# Side-chain replacements in a minibinder against a Gemella PTS subunit IIA

The target is subunit IIA of a lactose/cellobiose transporter from Gemella, part of the bacterial phosphotransferase system (PTS) for sugar uptake. The binding site is an almost entirely helical surface that mixes hydrophobic, polar and charged side chains.

Target sequence: MIKITSMRLIAYAGEAKSKYITAINKAKESQYEEAEKLCLEGDSSFSLAHKVHQKLLTRTANGEELDMDLLLIHAEDQLMSTELFRTLSREFIDLYKRI

The starting binder has 90 residues and meets the site with two helices.

Starting sequence: MKKEKKKEERRKIAKKIADRIADRALKYVDIMGDVREKAVARLKKKNPDEKEVYELAIKFLKKQRKENKEIIKLLKKLIKVLAKVDKEES

A model of the two together, with the target as the first chain:
């Protein structure tokens, strides 16, 4: 079911994003080891989100019906936003170490 | 001596802007988590209310767009401060 797949994508992407944002705030507090640990945890959740997304793309390529709805659009938007924070978290950790 | 003091002052400004970005992003983590949990719970119902799910999704997208906008403003300020440091070191 596309709604269940979208739900799983939102959950994994949201968890990863939360980890990346929390990592930035740990770096703000000079807790760099914890910040890097949170980024790795975020990567694990992001990898799961990416796997769910690839399964969705494969089902569409195999001719399965894909109902575009607002929940699916939200799930895609969350994945893209999470990928941005994956990059930003590492840049901000490096920045805090230098300033 | 004066060069080192100016460099330290710019680092303080950069840290202030970075802190504002971090604080702003963290502020919305709990809100986004709550909205996400509500959307998931509604989809697990036998007969989910599509209108309610759509309204939650729209509310979430609007909040995310607003947050992205504010973070971009702060990133522009941070870039300007860091560019000044590079310029003065050349």
């Amino acid at each position: 079911m596309i709604k269940i797949t979208s739900m799983r994508l939102i959950a994994y992407a949201g968890e990863a994003k939360s980890k990346y944002i929390t990592a930035i705030n740990k770096a703000k507090e000079s807790q760099y080891e914890e910040a890097e640990k949170l980024c790795l945890e975020g990567d694990s959740s992001f990898s799961l989100a990416h796997k769910v997304h690839q399964k969705l793309l494969t089902r569409t390529a195999n001719g399965e019906e894909l109902d575009m709805d607002l929940l699916l659009i939200h799930a895609e938007d969350q994945l893209m936003s999470t990928e941005l924070f994956r990059t930003l978290s590492r840049e901000f950790i490096d920045l805090y170490k230098r300033i | 001596m004066k060069k080192e003091k100016k460099k330290e002052e710019r680092r303080k400004i950069a840290k202030k802007i970075a802190d504002r970005i971090a604080d702003r992003a963290l502020k919305y983590v709990d809100i986004m988590g709550d909205v996400r949990e509500k959307a998931v719970a509604r989809l697990k119902k036998k007969n989910p209310d599509e209108k309610e799910v759509y309204e939650l999704a729209i509310k979430f997208l609007k909040k995310q767009r607003k947050e992205n906008k504010e973070i971009i403003k702060l990133l522009k300020k941070l870039i300007k401060v860091l560019a000044k440091v590079d310029k003065e070191e050349s």

All structures are modelled, and any gain, loss or preservation of binding is judged by computation, without measurement. Each candidate is made from the running best, initially the starting binder, and compared with it.

## 1. Positions 22 and 75

Once p.Ala22Asp and p.Leu75Asn are made, the predicted interaction is severely undermined. Binder Ala22 hydrogen-bonds through its backbone to target Asn25, and binder Leu75 rests against target Phe92, but the candidate cannot be placed reliably. Putting polar groups in these spots may be costly, though either replacement could be responsible. Neither is kept.

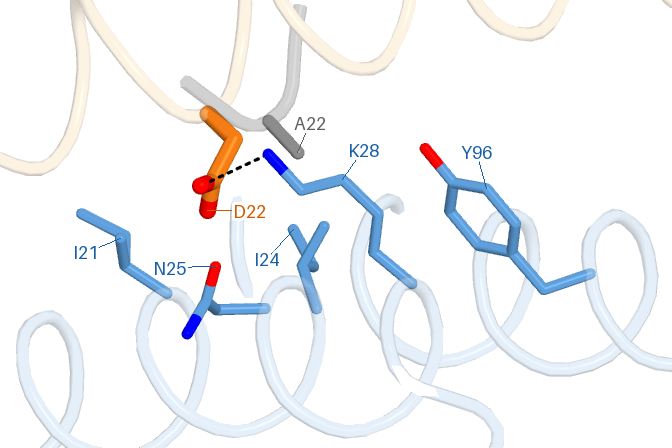
Close-up of p.Ala22Asp with target Asn25, Lys28 and Tyr96; in close-ups, old side chains are gray, new ones orange and target residues blue. Throughout, dashed lines are the polar contacts of just the one model drawn; the text goes by what most predictions agree on, which may be fewer bonds.

## 2. Position 36

The replacement p.Arg36Asn is predicted to make the binder bind about as well as before. The short amide touches target Ile10 just as arginine does, suggesting that neither length nor positive charge is needed here. The running best is unchanged.

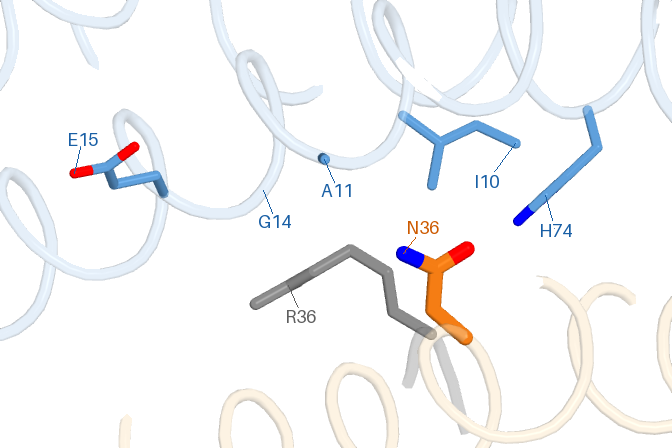
Close-up of p.Arg36Asn with target Ile10, Ala11 and His74.

## 3. Positions 18 and 78

Carrying p.Ala18Gly and p.Leu78Met, the candidate is expected to be a far weaker binder. Binder Ala18 lies against target Phe92 and Tyr96, with a backbone hydrogen bond to the latter, while binder Leu78 meets target Leu95. The candidate has no dependable binding geometry. Glycine removes a methyl group and tends to loosen helices, which may contribute. Both replacements are dropped.

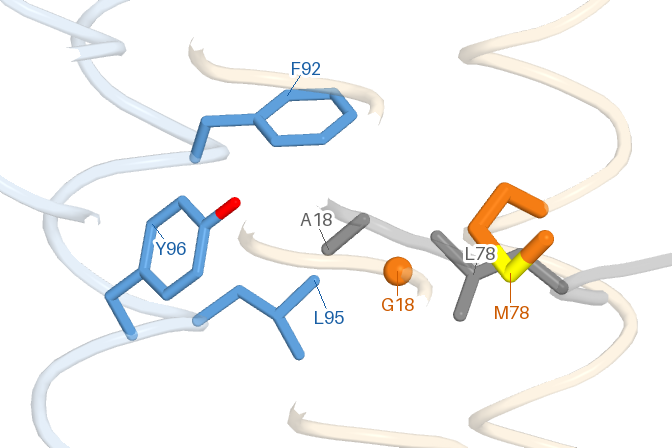
Close-up of p.Ala18Gly and p.Leu78Met, laid onto the earlier design's pose, with target Phe92, Leu95 and Tyr96.

## 4. Positions 25 and 28

Together, p.Ala25Leu and p.Tyr28Trp yield a binder predicted to grip the target more firmly. Binder Ala25 touches target Ile21, whereas leucine also reaches target Phe85, plausibly covering more hydrophobic surface. Neither aromatic residue at binder position 28 makes a lasting contact, and binder Met32 now meets target Lys17. The pair is carried forward, with the credit undivided.

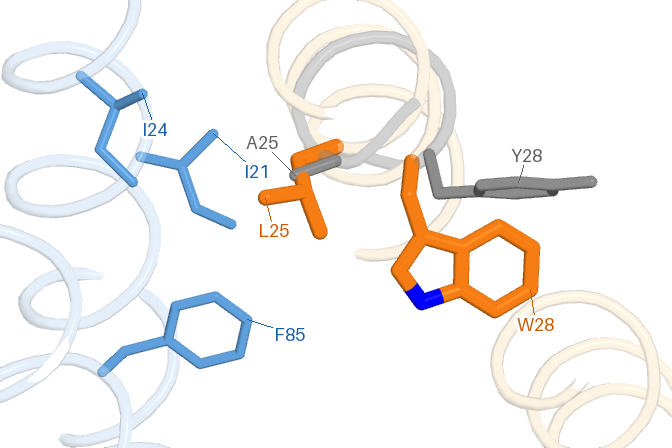
Close-up of p.Ala25Leu and p.Tyr28Trp with target Ile21, Ile24 and Phe85.

## 5. Positions 26 and 54

With p.Leu26Tyr and p.Tyr54Phe in place, the modelled interaction is weakened. In the running best, binder Leu26 touches target Asn25 and binder Tyr54 hydrogen-bonds to target Asp69. The candidate's placement is uncertain, so crowding by the new ring at 26 and loss of the hydroxyl at 54 remain only possibilities. Neither replacement is retained.

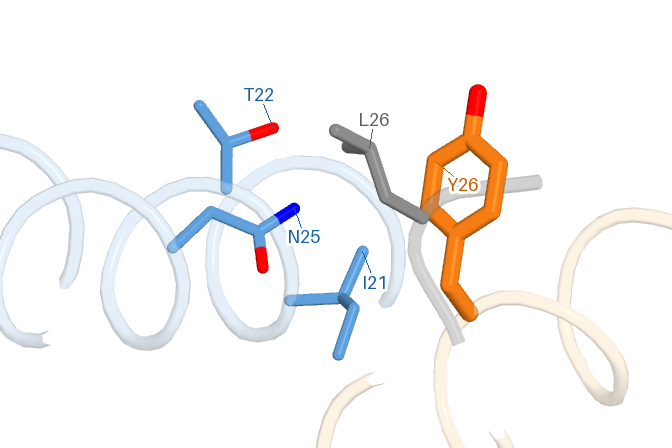
Close-up of p.Leu26Tyr with target Ile21, Thr22 and Asn25.

## 6. Position 39

Introducing p.Ala39Leu makes little difference to predicted binding. Binder Ala39 only grazes target Met7, and leucine finds no consistent partner, so the added bulk apparently goes unused. The running best stands.

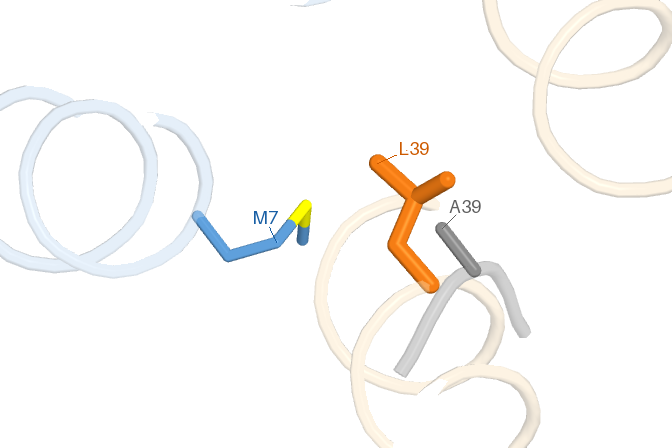
Close-up of p.Ala39Leu with target Met7.

## 7. Positions 22, 36, 38 and 57

Carrying p.Ala22Thr, p.Arg36Asn, p.Lys38Arg and p.Ala57Ile, the candidate is predicted to be a stronger binder. Where binder Ala22 offers a backbone hydrogen bond to target Asn25, threonine nestles among target Ile24, Asn25 and Lys28 and hydrogen-bonds to Tyr96. Binder position 36 trades contact with target Ala11 for Ile10 and a hydrogen bond to His74. Binder Ile57 extends alanine's contact with target Leu70 to Leu71 and His74, while position 38 remains without a partner.

Since p.Arg36Asn alone is neutral in candidate 2, fuller packing at 22 and 57 is a plausible, unproven source of the gain. All four replacements enter the running best.

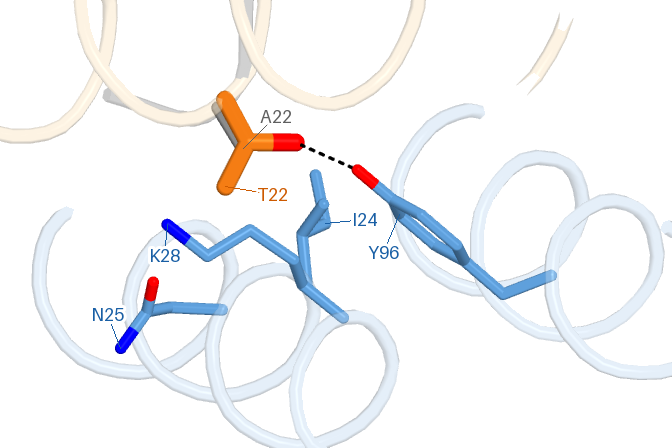
Close-up of p.Ala22Thr with target Ile24, Asn25, Lys28 and Tyr96.

## 8. Positions 25, 32, 40 and 54

Combining p.Leu25Ala, p.Met32Phe, p.Val40Phe and p.Tyr54His yields a binder expected to grip about as firmly as the running best. Binder position 25 loses target Phe85, position 54 loses target Asp69, and position 32 exchanges target Lys17 for Ile10. Binder Phe40 adds target Ile10 to its Met7 contact, while binder Asn36 loses Ile10 and its bond to target His74. Binder Glu50 also comes near the like-charged target Asp69. Gains and losses may cancel, and the set is not adopted.

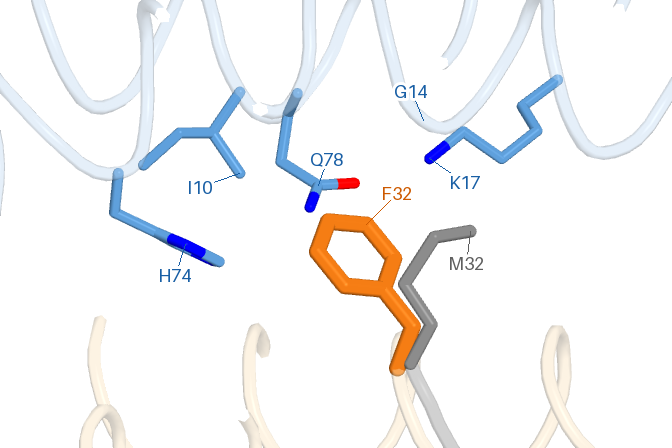
Close-up of p.Met32Phe with target Ile10, Gly14, Lys17 and Gln78.

## 9. Positions 25 and 58

Once p.Leu25Glu and p.Ile58Arg are made, the computed interaction is sharply undermined. Binder Glu25 keeps leucine's neighbours, target Ile21 and Phe85, but these offer its charge no partner. Binder Arg58 gives up isoleucine's contact with target Leu70. Both effects could outweigh a new salt bridge between binder Asp86 and target Arg98. The pair is discarded.

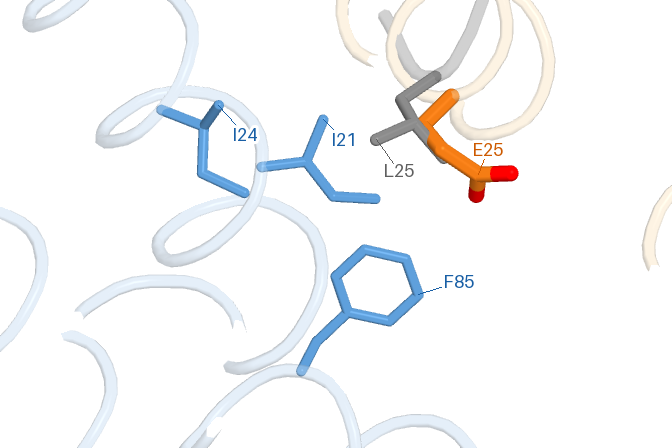
Close-up of p.Leu25Glu with target Ile21, Ile24 and Phe85.

## 10. Positions 40 and 57

The pair p.Val40Gly and p.Ile57Leu leaves predicted binding essentially unchanged. Binder Leu57 covers target Leu70, Leu71 and His74 as isoleucine does, so either shape seems to suit this patch. Glycine at binder position 40 gives up most of valine's contact with target Met7, at little apparent cost. The running best remains.

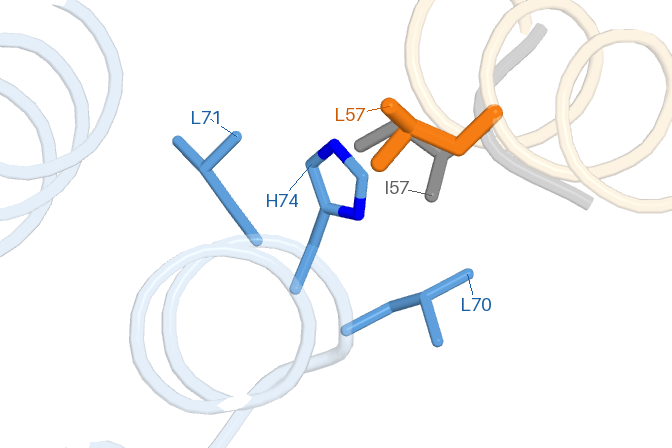
Close-up of p.Ile57Leu with target Leu70, Leu71 and His74.

## 11. Positions 18, 19, 23 and 78

Carrying p.Ala18Val, p.Asp19Asn, p.Asp23Asn and p.Leu78Met, the candidate is a weaker binder in the model. Binder Val18 adds contacts with target Leu95 and Ile99, and binder Met78 displaces Leu82 as the partner of target Leu95. However, binder position 19 loses its backbone bond to target Tyr96, and the salt bridge from position 23 to target Lys28 becomes a neutral hydrogen bond. Removing negative charge beside that lysine may outweigh the extra packing. None is kept.

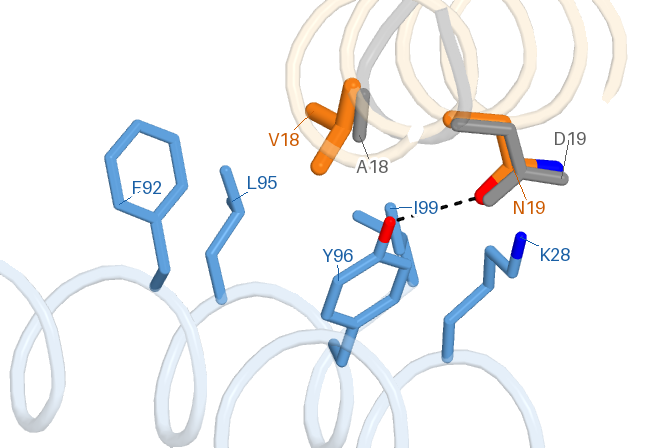
Close-up of p.Ala18Val and p.Asp19Asn with target Lys28, Leu95, Tyr96 and Ile99.

## 12. Position 26

On its own, p.Leu26Gln yields a binder predicted to grip more firmly. Glutamine preserves leucine's contact with target Ile21 and turns simple contact with target Asn25 into a hydrogen bond. A flexible chain ending in an amide appears to suit this boundary between nonpolar and polar surface.

Neighbouring contacts also shift: binder Leu25 moves from target Ile21 to Leu88, and binder Trp28 reaches target Phe85. The replacement joins the running best.

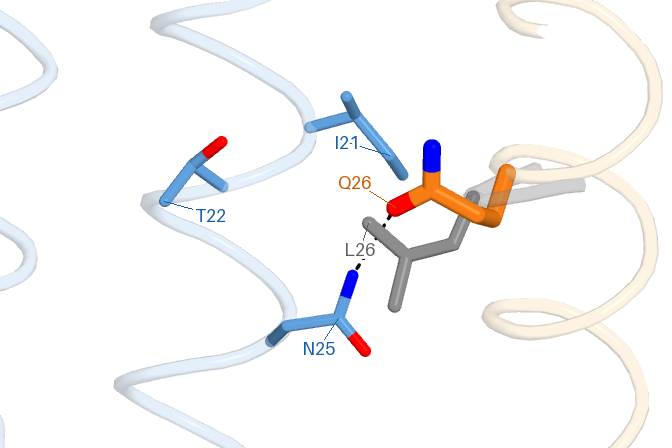
Close-up of p.Leu26Gln with target Ile21, Thr22 and Asn25.

## 13. Positions 18 and 25

With p.Ala18Val and p.Leu25Met, the predicted interaction is greatly weakened. Binder Met25 adds target Ile21 and Ile24 to leucine's contacts, and binder Val18 gains target Phe92. Yet the backbone hydrogen bonds from binder positions 18 and 19 to target Tyr96 both disappear. Larger side chains may disturb the close approach that these bonds need. Both replacements are dropped.

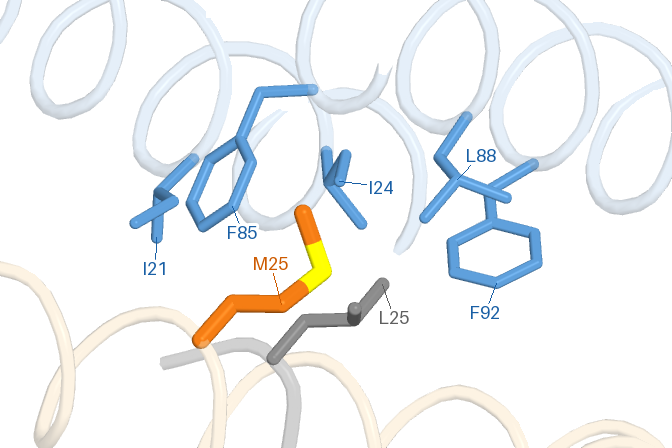
Close-up of p.Leu25Met with target Ile21, Ile24, Phe85 and Leu88.

## 14. Positions 21 and 58

Introducing p.Ile21Phe and p.Ile58Tyr makes predicted binding far worse. Binder Phe21 meets target Phe92 as isoleucine does, and binder Tyr58 loses only a marginal contact with target Leu70. Binder Leu78 even gains target Phe92 and Leu95. The contacts do not explain so large a decline, and the pair is set aside.

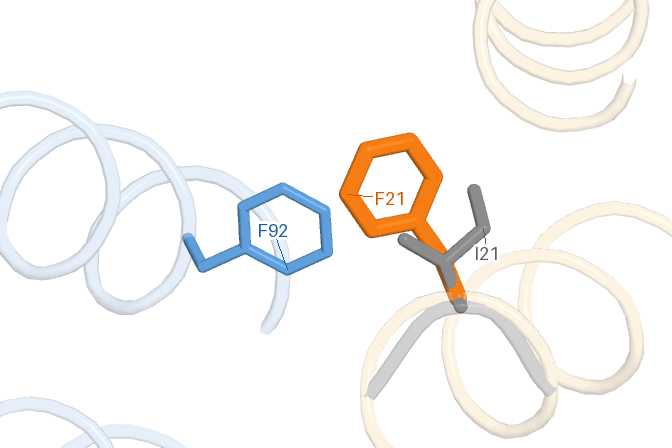
Close-up of p.Ile21Phe with target Phe92.

## 15. Position 15

Carrying p.Lys15Arg, the candidate is expected to bind much like the running best. Binder Lys15 skims target Lys28, Tyr96 and Ile99, whereas arginine settles against Ile99. Both side chains are long and positively charged, which may explain their equivalence. Lysine stays.

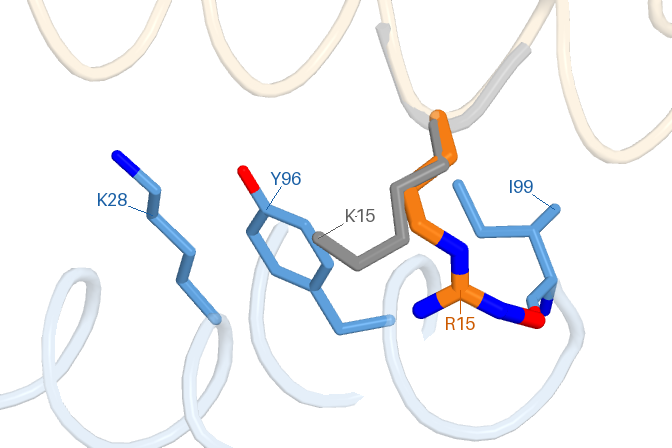
Close-up of p.Lys15Arg with target Lys28, Tyr96 and Ile99.

## 16. Positions 13 and 32

The replacements p.Ile13Glu and p.Met32Asp yield a firmer predicted grip. Binder Met32 merely lies against target Lys17 and Gln78, while aspartate forms a salt bridge with the lysine and a hydrogen bond with the glutamine. Binder Leu25 shifts from target Leu88 to Phe92, and binder Trp28 gains target Ser81.

Binder position 13 has no persistent target contact before or after, so polar pairing at 32 is the likelier explanation, although it is not tested alone. Both replacements are carried forward.

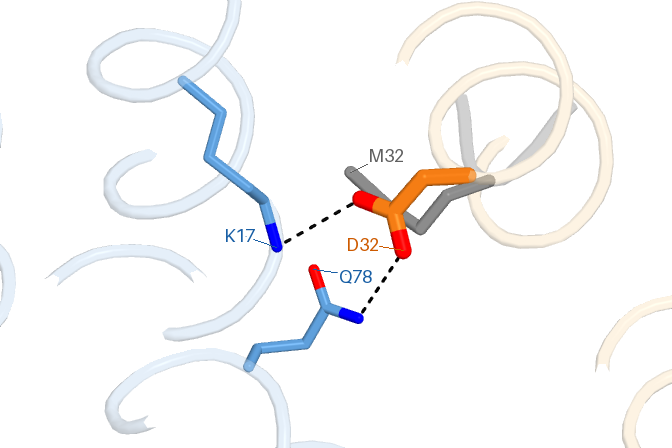
Close-up of p.Met32Asp with target Lys17 and Gln78.

## 17. Positions 14 and 25

Once p.Ala14Leu and p.Leu25Tyr are made, the modelled interaction is undermined. Binder Leu14 touches only target Ile99, as alanine does. Binder Tyr25 keeps target Phe85 but loses Phe92, and nearby binder Thr22 and Trp28 lose target Asn25 and Ser81, respectively. The rigid ring may fit this patch less well than leucine. The running best is retained.

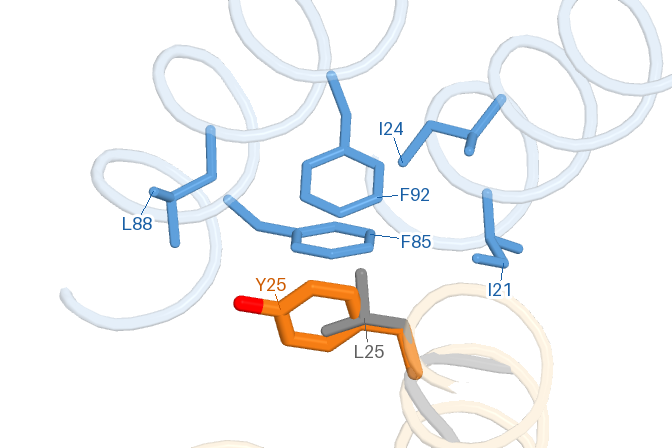
Close-up of p.Leu25Tyr with target Phe85, Leu88 and Phe92.

## 18. Positions 15, 23, 36 and 50

Together, p.Lys15Met, p.Asp23Glu, p.Asn36Leu and p.Glu50Lys make the binder bind much worse by prediction. Binder Met15 preserves lysine's contacts, but Glu23 loses the salt bridge to target Lys28, which binder Asp19 takes up. Binder Leu36 cannot form asparagine's hydrogen bonds to target His74 and Gln78. Binder position 50 switches its salt bridge from target Lys3 to Asp67, and binder Ala18 loses hold of target Tyr96. The combined disruption of polar contacts may account for the decline. All four are discarded.

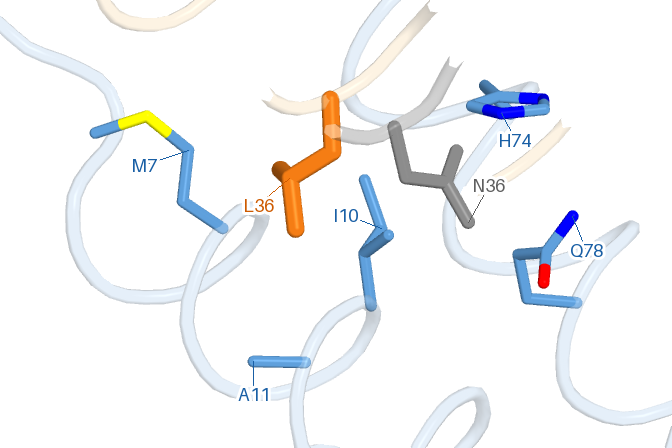
Close-up of p.Asn36Leu with target Ile10, Ala11, His74 and Gln78.

## 19. Positions 15 and 33

Carrying p.Lys15Arg and p.Gly33Val, the candidate shows about the same predicted binding as the running best. Binder Arg15 keeps lysine's contacts with target Tyr96 and Ile99 and adds a hydrogen bond to the backbone of target Lys28. Binder Val33 just brushes target Ser18, where glycine has no partner, and binder Leu25 loses target Phe92. These small changes may offset one another, and neither replacement is adopted.

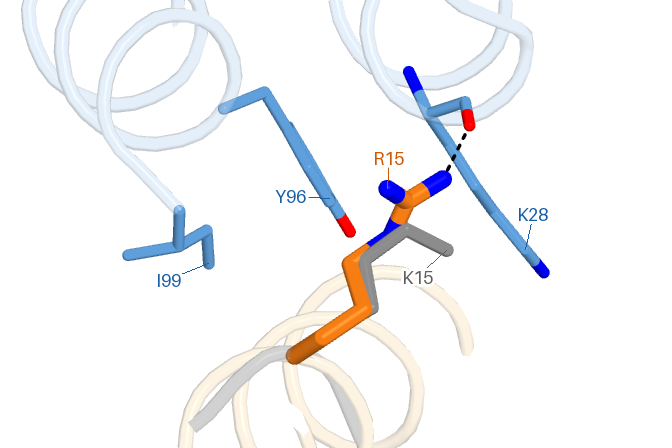
Close-up of p.Lys15Arg with target Lys28, Tyr96 and Ile99.

## Final design and the preferences of the target

The best design overall is candidate 16, which includes the replacements from candidates 4, 7 and 12. It is predicted to bind far better than the starting binder, and its interface is modelled with confidence.

Final sequence: MKKEKKKEERRKEAKKIADRITDRLQKWVDIDGDVNERAVARLKKKNPDEKEVYELIIKFLKKQRKENKEIIKLLKKLIKVLAKVDKEES

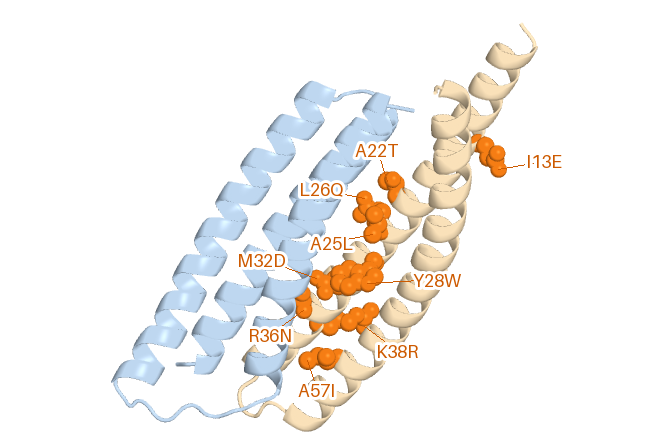
The whole final complex, with the target pale blue, the binder pale orange and side chains that differ from the start as orange spheres.

The predictions favor a first helix that matches the target's alternating hydrophobic and polar patches. Binder Ala18, Asp19 and Thr22 hydrogen-bond to target Tyr96, and Asp23 pairs with target Lys28. Binder Ile21, Leu25, Trp28 and Val29 supply nonpolar surface across target Phe92, Phe85 and Ile21. Further along, the favored side chains are polar: binder Gln26 for target Asn25, Asp32 for target Lys17 and Gln78, and Asn36 for target His74 and Gln78. Only the benefit of Gln26 is shown in isolation.

On the second helix, the models accept isoleucine or leucine at binder position 57 against target His74, and the final design keeps binder Glu50 paired with target Lys3. Binder positions 15, 39 and 40 appear tolerant of the replacements tried.

With the caveat that each comes from combined replacements, the predictions disfavor glycine or valine at binder position 18, glutamate, methionine or tyrosine at 25, and arginine or tyrosine at 58. They also disfavor changes that break the hydrogen bonds to target Tyr96 or the salt bridge from binder Asp23 to target Lys28, even when new hydrophobic contacts form in exchange.